# Reading a Binder Interface One Swap at a Time

The target is the bacterial EndoU nuclease domain-containing protein, and its partner is a 94-residue minibinder.

Target sequence: MKLRNGNLNYAVEEMLVNADGTRRVKYTTQFPDGNLSKIKTSTLFPNTWSDDAIMNAIKKVGDTPSIGTRDGITLHRNTINGVEIEVMKDGNKVISGLSTGGVHTPGFD

Starting binder sequence: EESFFFFFFGSKLDPKVLRIFIRVMVDEYKKLSKEELEKEAKSYFKTMLRLYGKDDYDDELEDFVKQFVDLFFSGGSLEEYVYFFIEFHDDFLD

The two are predicted to dock like this:
Amino acid sequence: MKLRNGNLNYAVEEMLVNADGTRRVKYTTQFPDGNLSKIKTSTLFPNTWSDDAIMNAIKKVGDTPSIGTRDGITLHRNTINGVEIEVMKDGNKVISGLSTGGVHTPGFD
Amino acid sequence: EESFFFFFFGSKLDPKVLRIFIRVMVDEYKKLSKEELEKEAKSYFKTMLRLYGKDDYDDELEDFVKQFVDLFFSGGSLEEYVYFFIEFHDDFLD
Repeated sequence: MKLRNGNLNYAVEEMLVNADGTRRVKYTTQFPDGNLSKIKTSTLFPNTWSDDAIMNAIKKVGDTPSIGTRDGITLHRNTINGVEIEVMKDGNKVISGLSTGGVHTPGFD
Repeated sequence: EESFFFFFFGSKLDPKVLRIFIRVMVDEYKKLSKEELEKEAKSYFKTMLRLYGKDDYDDELEDFVKQFVDLFFSGGSLEEYVYFFIEFHDDFLD
């Protein structure tokens, strides 16, 4: 058996649905011992996007020219199917991908 | 093509993106020797800590990398990896 209580995540509340379909949420995750993670605030890809769509979009944005650099890490930002996406790369490796919900990552110049 | 790793910063951890990341990571890391895996994992976690301005965690980082490697070679489930990365986010990035 892989899960103690059968659920990995708890959505605490959906705070905002953005015009592009991305969603601002607060959630926590229950660990197998029953304890909860810290409450996390995140911007989620639209529910209508498949895992493959998300992965392909992140890859595509990572293939566009960078718009800034921080400590050798490049930031890439573009809109795929109406959703603004940020990707960070260490050389050719994608190390981060997110939907922005209109809020950009600071510190990349 | 290159290996894909990604993780959300601060409070922007998307569980769906995390699951995608884990699946890609496991598939790519299967190709590595134990020594190569330890090196790649250490490099990734160190990069993430550096991006958050958290560069004074050498002892904790070494312990966390060893926990990751142990999970990988024990045949960790998707759920176990999710718990591992959420704990990393709680401890270091939040």

The EndoU family is best known for enzymes that cut RNA. Everything below, structures and outcomes alike, is computed from predicted interfaces; nothing has been measured in the laboratory.

The binding site on the target mixes greasy and charged ground. Met55 and Ile58 on a helix sit with Val94, Ile95 and Leu98 on strands to make a nonpolar surface. Around it lie charged residues: Asp51, Lys38, Lys40, Glu86 and Lys93.

The starting binder meets this site with three parts. Its N-terminal loop, rich in phenylalanine, runs over the nonpolar surface and continues through Lys12, Leu13 and Asp14. Its first two helices add Lys16, Ile20, Tyr44 and Leu51. Its last helix brings Tyr83, Ile86, His89 and Asp90 to the target's Phe31, Lys38 and Lys40.

Each design below changes one or two binder residues in the best design so far. Before reading each outcome, try to guess it.

## Serine for Glu1, arginine for Lys12

Two swaps go into the N-terminal loop: serine in place of Glu1, which has no steady contact with the target, and arginine in place of Lys12. Lys12 lies against the target's Leu98 and hydrogen-bonds to the backbone of Val103.

The two swaps vs. the starting design: stronger, by prediction. This becomes the best design so far. Arg12 keeps both old contacts and adds a salt bridge to the target's Glu86 and a hydrogen bond to Thr105. Arginine's larger charged group, with more ways to hydrogen-bond, probably helps here, though the swaps are not tested apart.

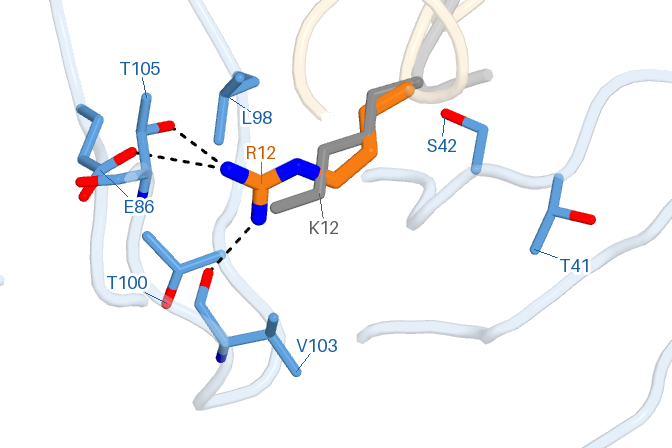
Arginine (orange) in place of the binder's Lys12 (gray), near Glu86, Leu98, Val103 and Thr105 of the target (blue). Each close-up shows one of several predicted models, with close polar atoms joined by dashes; only those that persist from model to model count as bonds in the text.

## Glycine for Ser11, lysine for Arg50

Glycine replaces Ser11, a loop residue with only a faint contact to the target's Thr41. Lysine replaces Arg50 on the second helix, where the arginine side chain hydrogen-bonds to the backbone of Asp71.

It is through these two swaps that the binder is modified, and its predicted affinity for the target holds steady. The best design stays as it was. Gly11 touches Thr41 as lightly as serine did, while Lys50 loses the hydrogen bond and only grazes Asp71. That bond may therefore contribute little, unless the other swap hides its loss.

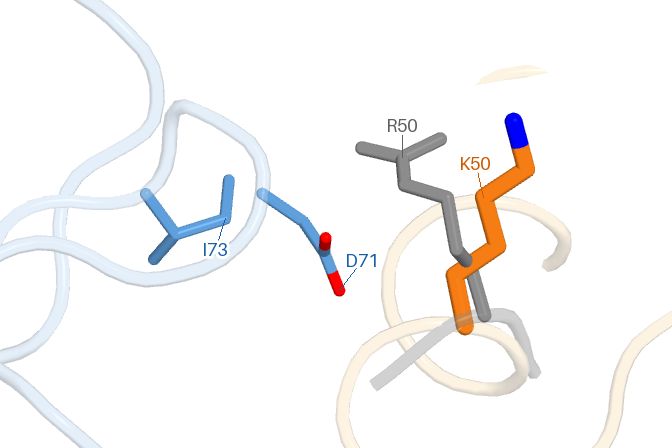
Lysine in place of the binder's Arg50, near Asp71 and Ile73 of the target.

## Isoleucine for Thr47

A single swap on the second helix puts isoleucine in place of Thr47, which rests against the target's Ile73.

Isoleucine at this position has no predicted effect on binding, so the best design is unchanged. Ile47 touches the same Ile73, and neighboring Arg50 loses its hydrogen bond to the backbone of Asp71. A nonpolar side chain should suit Ile73, but in this design the contacts show no added benefit.

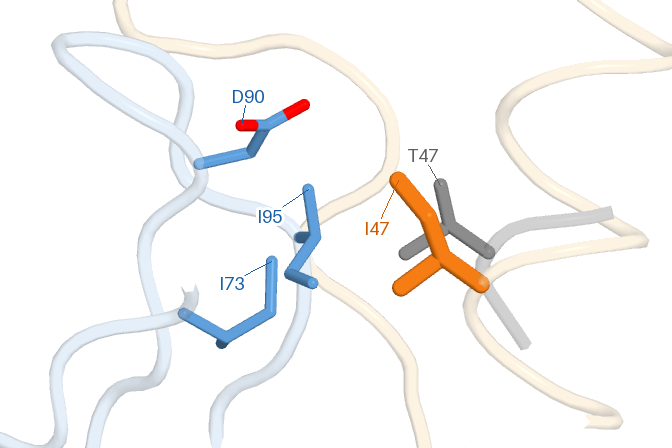
Isoleucine in place of the binder's Thr47, near Ile73, Asp90 and Ile95 of the target.

## Arginine for Lys16, tyrosine for Glu79

Arginine replaces Lys16 on the first helix, where lysine lies against the target's Ile54 and hydrogen-bonds to the backbone of Trp49. Tyrosine replaces Glu79 on the last helix, which rests on the target's Asn7 and Leu8.

With these two swaps, the binder is expected to bind just as tightly as the best design so far, which carries on unaltered. Arg16 keeps the lysine's contacts and forms a salt bridge with the target's Asp51. Tyr79 touches the same two residues as before. Both replacements appear tolerated, although one could be masking the other.

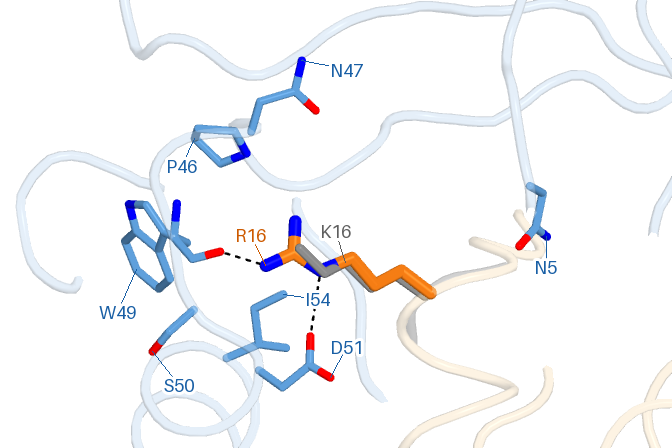
Arginine in place of the binder's Lys16, near Trp49, Asp51 and Ile54 of the target.

## Proline for His89, glutamate for Asp94

Both swaps fall near the binder's C-terminus. Proline replaces His89, which packs against and hydrogen-bonds to the target's Lys40. Glutamate replaces Asp94, which touches Lys38 and forms a salt bridge with Lys40.

The pair vs. the best design so far: weaker, by prediction. Neither swap is kept. Pro89 makes no steady contact, Glu94 pairs with Lys38 instead of Lys40, and the whole binder shifts on the target. Proline cannot replace histidine's side-chain hydrogen bond, which may be part of the loss; the glutamate's share is unknown.

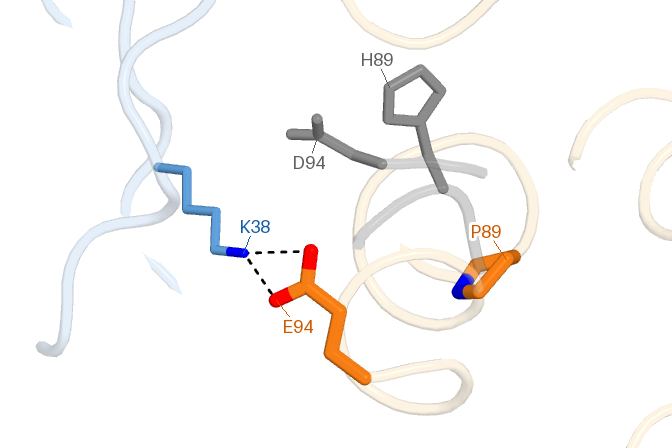
Proline for His89 and glutamate for Asp94, with the old binder laid onto the new pose, near Lys38 of the target.

## Isoleucine for Leu13, leucine for Ile20

Here two nonpolar residues change to close relatives. Isoleucine replaces Leu13, a loop residue whose backbone hydrogen-bonds to the target's Tyr27 and Ser42. Leucine replaces Ile20 on the first helix, which packs on Asp51, Ile54 and Met55.

It is through these paired swaps that the binder is modified, and its predicted affinity for the target rises. Both are carried forward in a new best design. The two positions keep their contacts, while the binder's Phe4 now also packs on the target's Lys59 and Val94. The gain may come from slightly better nonpolar fit, but the contacts do not say which swap provides it.

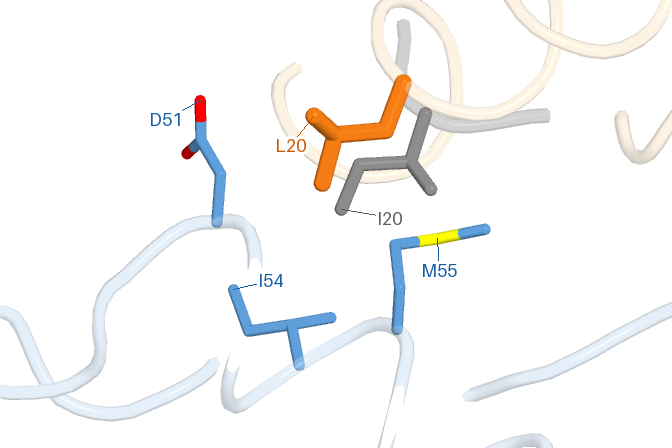
Leucine in place of the binder's Ile20, near Asp51, Ile54 and Met55 of the target.

## Alanine for Phe21, glutamine for Asp90

Alanine replaces Phe21 on the first helix, which packs on the target's Met55 and Ile58. Glutamine replaces Asp90 on the last helix, which touches Ser37 and Lys38, hydrogen-bonds with Lys38 and forms a salt bridge with Lys40.

This pair is predicted to weaken binding, and the best design stays in place. Ala21 has no steady contact left. Gln90 still reaches Ser37 and Lys38 but loses the salt bridge. Lost nonpolar bulk and lost negative charge both plausibly hurt; the design cannot divide the blame.

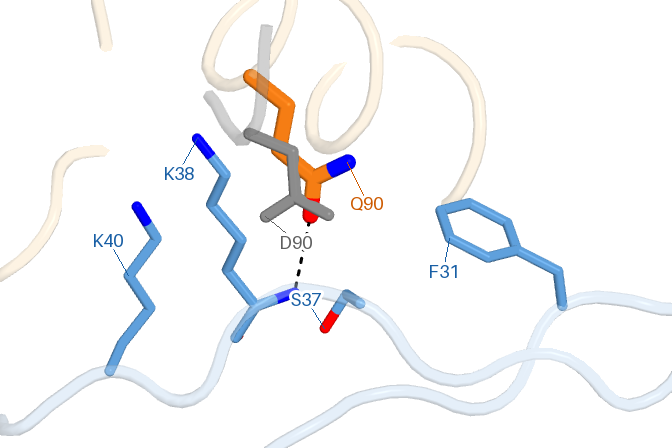
Glutamine in place of the binder's Asp90, near Phe31, Ser37, Lys38 and Lys40 of the target.

## Isoleucine for Asp14

One loop residue changes: isoleucine in place of Asp14. The aspartate packs on the target's Leu44, its side chain hydrogen-bonds to the backbone of Phe45, and its own backbone bonds to Ser42.

With isoleucine here, the binder is expected to bind far less tightly, so Asp14 stays. Ile14 only brushes Leu44, both hydrogen bonds vanish and the pose shifts. Arg12 also loses its salt bridge with the target's Glu86. Since this swap stands alone, the loss traces to it, probably because isoleucine's nonpolar side chain cannot hydrogen-bond as aspartate's does.

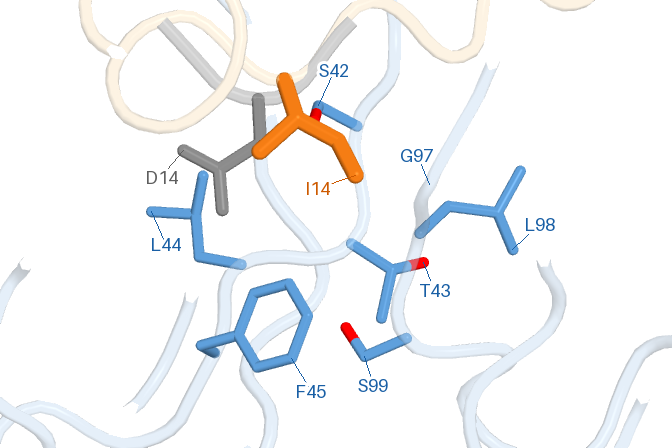
Isoleucine in place of the binder's Asp14, near Ser42, Leu44, Phe45 and Leu98 of the target.

## Isoleucine for Thr47, on the newer background

Isoleucine in place of Thr47 returns, now in a binder that also carries Ile13 and Leu20. As before, the threonine packs on the target's Ile73.

The single swap vs. the best design so far: stronger, by prediction. Ile47 is carried forward. It still packs on Ile73, and the binder's nearby Tyr44 now packs on and hydrogen-bonds to the target's Asp90. A nonpolar side chain suits Ile73, but the earlier neutral result suggests that the benefit depends on the surrounding binder.

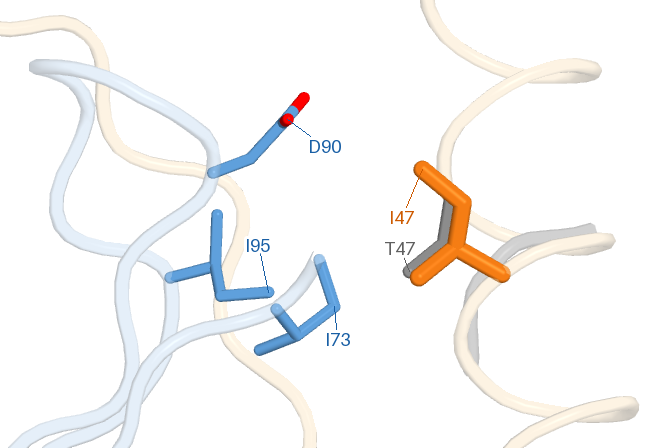
Isoleucine in place of the binder's Thr47, near Ile73, Asp90 and Ile95 of the target.

## Tyrosine for Phe7, arginine for Lys16

Tyrosine replaces Phe7, a loop residue lightly touching the target's Ile95. Arginine replaces Lys16, which packs on Ile54 and forms a salt bridge with Asp51.

It is through these swaps that the binder is modified, and its predicted affinity for the target falls. The best design remains as it was. Tyr7 reaches Ser96 and Gly97 only faintly, and Arg16 keeps the salt bridge while bonding to the backbone of Trp49. The losses lie elsewhere: the backbone bond from Phe9 to Ser96, and Tyr44's bond to Asp90. Local contacts alone do not explain the result.

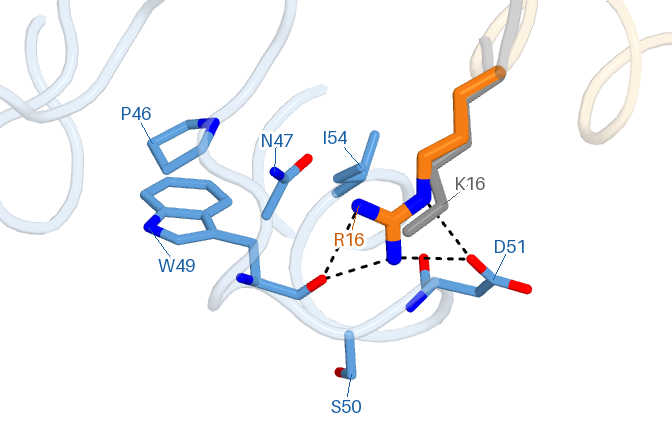
Arginine in place of the binder's Lys16, near Trp49, Asp51 and Ile54 of the target.

## Phenylalanine for Ser3, histidine for Pro15

Phenylalanine replaces Ser3, a loop residue barely meeting the target's Asn92. Histidine replaces Pro15 at the start of the first helix, where proline packs on Tyr10 and Tyr27.

The two swaps are predicted to weaken binding severely, and neither is kept. Yet both newcomers gain contacts: Phe3 packs on the target's Met55 and Lys59, and His15 adds a hydrogen bond to Thr29. The binder's Phe9 loses its backbone bond to Ser96. The contact changes do not account for so large a drop.

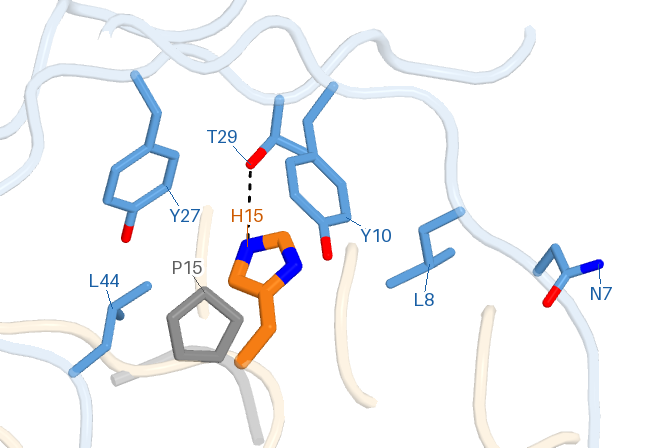
Histidine in place of the binder's Pro15, near Tyr10, Tyr27 and Thr29 of the target.

## Tyrosine for Glu2, tyrosine for Phe7

Two tyrosines enter the N-terminal loop. One replaces Glu2, which lightly touches the target's Lys59 and Asn92; the other replaces Phe7, which lightly touches Ile95.

With both tyrosines, the binder is expected to bind less tightly, and the best design is retained. Tyr2 packs on Lys59 and Val94 and hydrogen-bonds to Asp63, while Tyr7 packs on Met88, Ile95 and Ser96. Against these gains, Phe5 loses its contact with the target's Lys93 and Phe9 its backbone bond to Ser96. Why the losses should outweigh the gains is unclear.

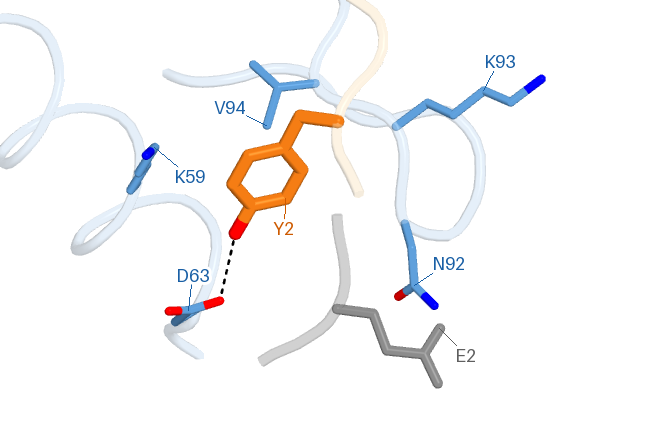
Tyrosine in place of the binder's Glu2, with the old binder laid onto the new pose, near Lys59, Asp63 and Val94 of the target.

## Histidine for Asp14, methionine for Pro15

Neighboring residues change together. Histidine replaces Asp14, which packs on the target's Leu44 and hydrogen-bonds to the backbone of Phe45. Methionine replaces Pro15, which packs on Tyr10 and Tyr27.

The pair vs. the best design so far: far weaker, by prediction. Asp14 and Pro15 both stay. His14 retains the bond to Phe45, whereas Met15 loses Tyr10. Arg12 also gives up its bond to the backbone of Thr100. The lost contacts are suggestive, but the two swaps cannot be separated.

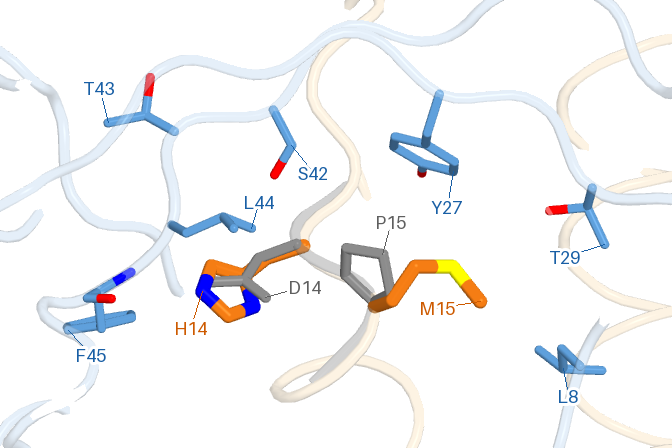
Histidine for Asp14 and methionine for Pro15, near Tyr27, Leu44 and Phe45 of the target.

## Tryptophan for Ile13, phenylalanine for Tyr52

Tryptophan replaces Ile13, whose backbone hydrogen-bonds to the target's Tyr27 and Ser42. Phenylalanine replaces Tyr52 on the second helix, which has no steady target contact.

It is through this pair that the binder is modified, and its predicted affinity for the target falls sharply. The best design does not change. Trp13 packs on Tyr27 and Lys40 but loses the backbone bond to Tyr27; Phe52 still touches nothing. Tryptophan's bulk may disturb the loop, although the silent partner swap is not formally excluded.

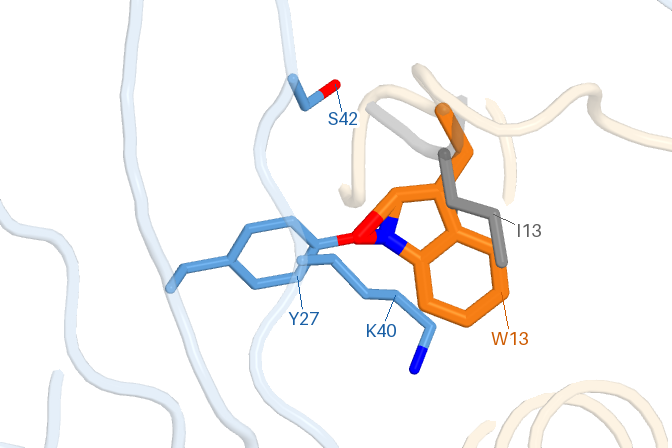
Tryptophan in place of the binder's Ile13, near Tyr27, Lys40 and Ser42 of the target.

## Alanine for Val17, tyrosine for Arg50

Alanine replaces Val17 on the first helix, which packs on the target's Phe45. Tyrosine replaces Arg50 on the second, which packs on Asp71.

This combination is predicted to weaken binding greatly, so both original residues remain. Ala17 still touches Phe45, and Tyr50 packs on Arg70 and hydrogen-bonds to Asp71. Meanwhile, Phe4 loses Val94 and Phe5 loses Lys93. Alanine's smaller side chain may fill the site less well, but the blame remains shared.

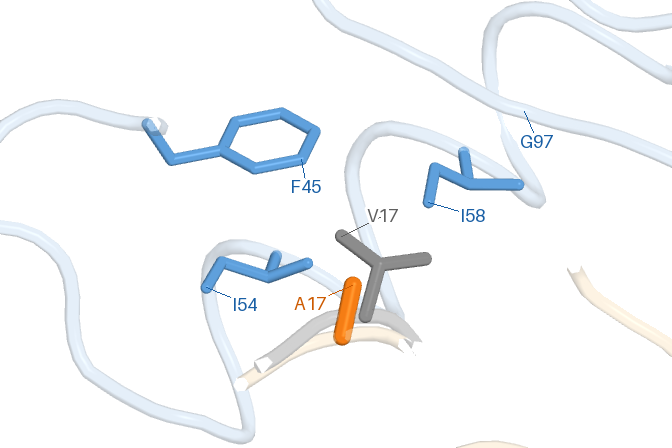
Alanine in place of the binder's Val17, near Phe45, Ile54 and Ile58 of the target.

## Arginine for Phe6, tryptophan for Tyr83

Arginine replaces Phe6, a loop residue packing on the target's Met55 and Val94. Tryptophan replaces Tyr83 on the last helix, which hydrogen-bonds to Asn9 and packs on Thr29, Phe31 and Pro32.

With these swaps, the binder is expected to bind less tightly, and neither is adopted. Arg6 gives up Met55 and Val94 for Ile95. Trp83 keeps Phe31 and Pro32 but trades the bond to Asn9 for one to the backbone of Gln30. A charged arginine is probably a poor match for the nonpolar pair, though tryptophan may contribute to the loss.

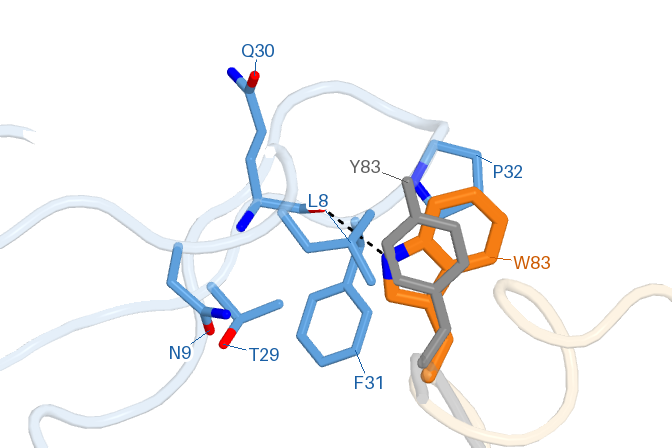
Tryptophan in place of the binder's Tyr83, near Asn9, Thr29, Gln30 and Phe31 of the target.

## The overall best design

The best design carries Ser1, Arg12, Ile13, Leu20 and Ile47, and its predicted binding is far stronger than the start's.

Final binder sequence: SESFFFFFFGSRIDPKVLRLFIRVMVDEYKKLSKEELEKEAKSYFKIMLRLYGKDDYDDELEDFVKQFVDLFFSGGSLEEYVYFFIEFHDDFLD

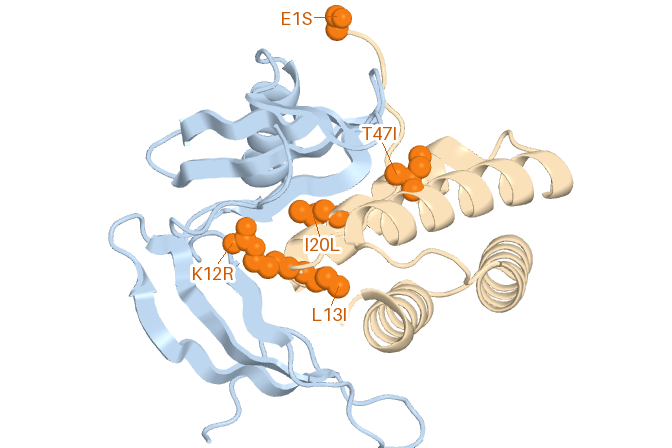
The whole final complex, with the target in pale blue, the binder in pale orange and the side chains that differ from the start as orange spheres.

## What this target wants from a binder

The predictions favor a nonpolar N-terminal loop. Phe4 and Phe6 cover the target's Val94, with Phe6 also on Met55; arginine at position 6 appears in a weaker pair. Tyrosine at position 7 twice accompanies a loss, never alone. Phe9's backbone bond to Ser96 disappears in most of the later weaker designs, so it is worth watching, though not proven decisive.

Next, they favor arginine at position 12, facing Glu86, and a modest nonpolar residue at 13, where tryptophan looks risky. Asp14 has the clearest support: isoleucine there fails alone, and histidine fails alongside a change at Pro15. Pro15 itself is best left in place, since both pairs that alter it fare badly.

On the first helix, a positive side chain at 16 suits Asp51; lysine serves, and arginine's effect is unresolved. Nonpolar residues fit at 17, 20 and 21, and shrinking 17 or 21 to alanine accompanies losses. On the second helix, isoleucine at 47 suits Ile73, with a benefit that depends on background.

On the last helix, Tyr83 and Ile86 meet Phe31, while His89 and the negative Asp90 answer Lys38 and Lys40. Proline at 89 and an uncharged residue at 90 are poor bets, each judged only within a pair. Above all, new contacts do not guarantee stronger predicted binding: several designs gain them and still fall behind.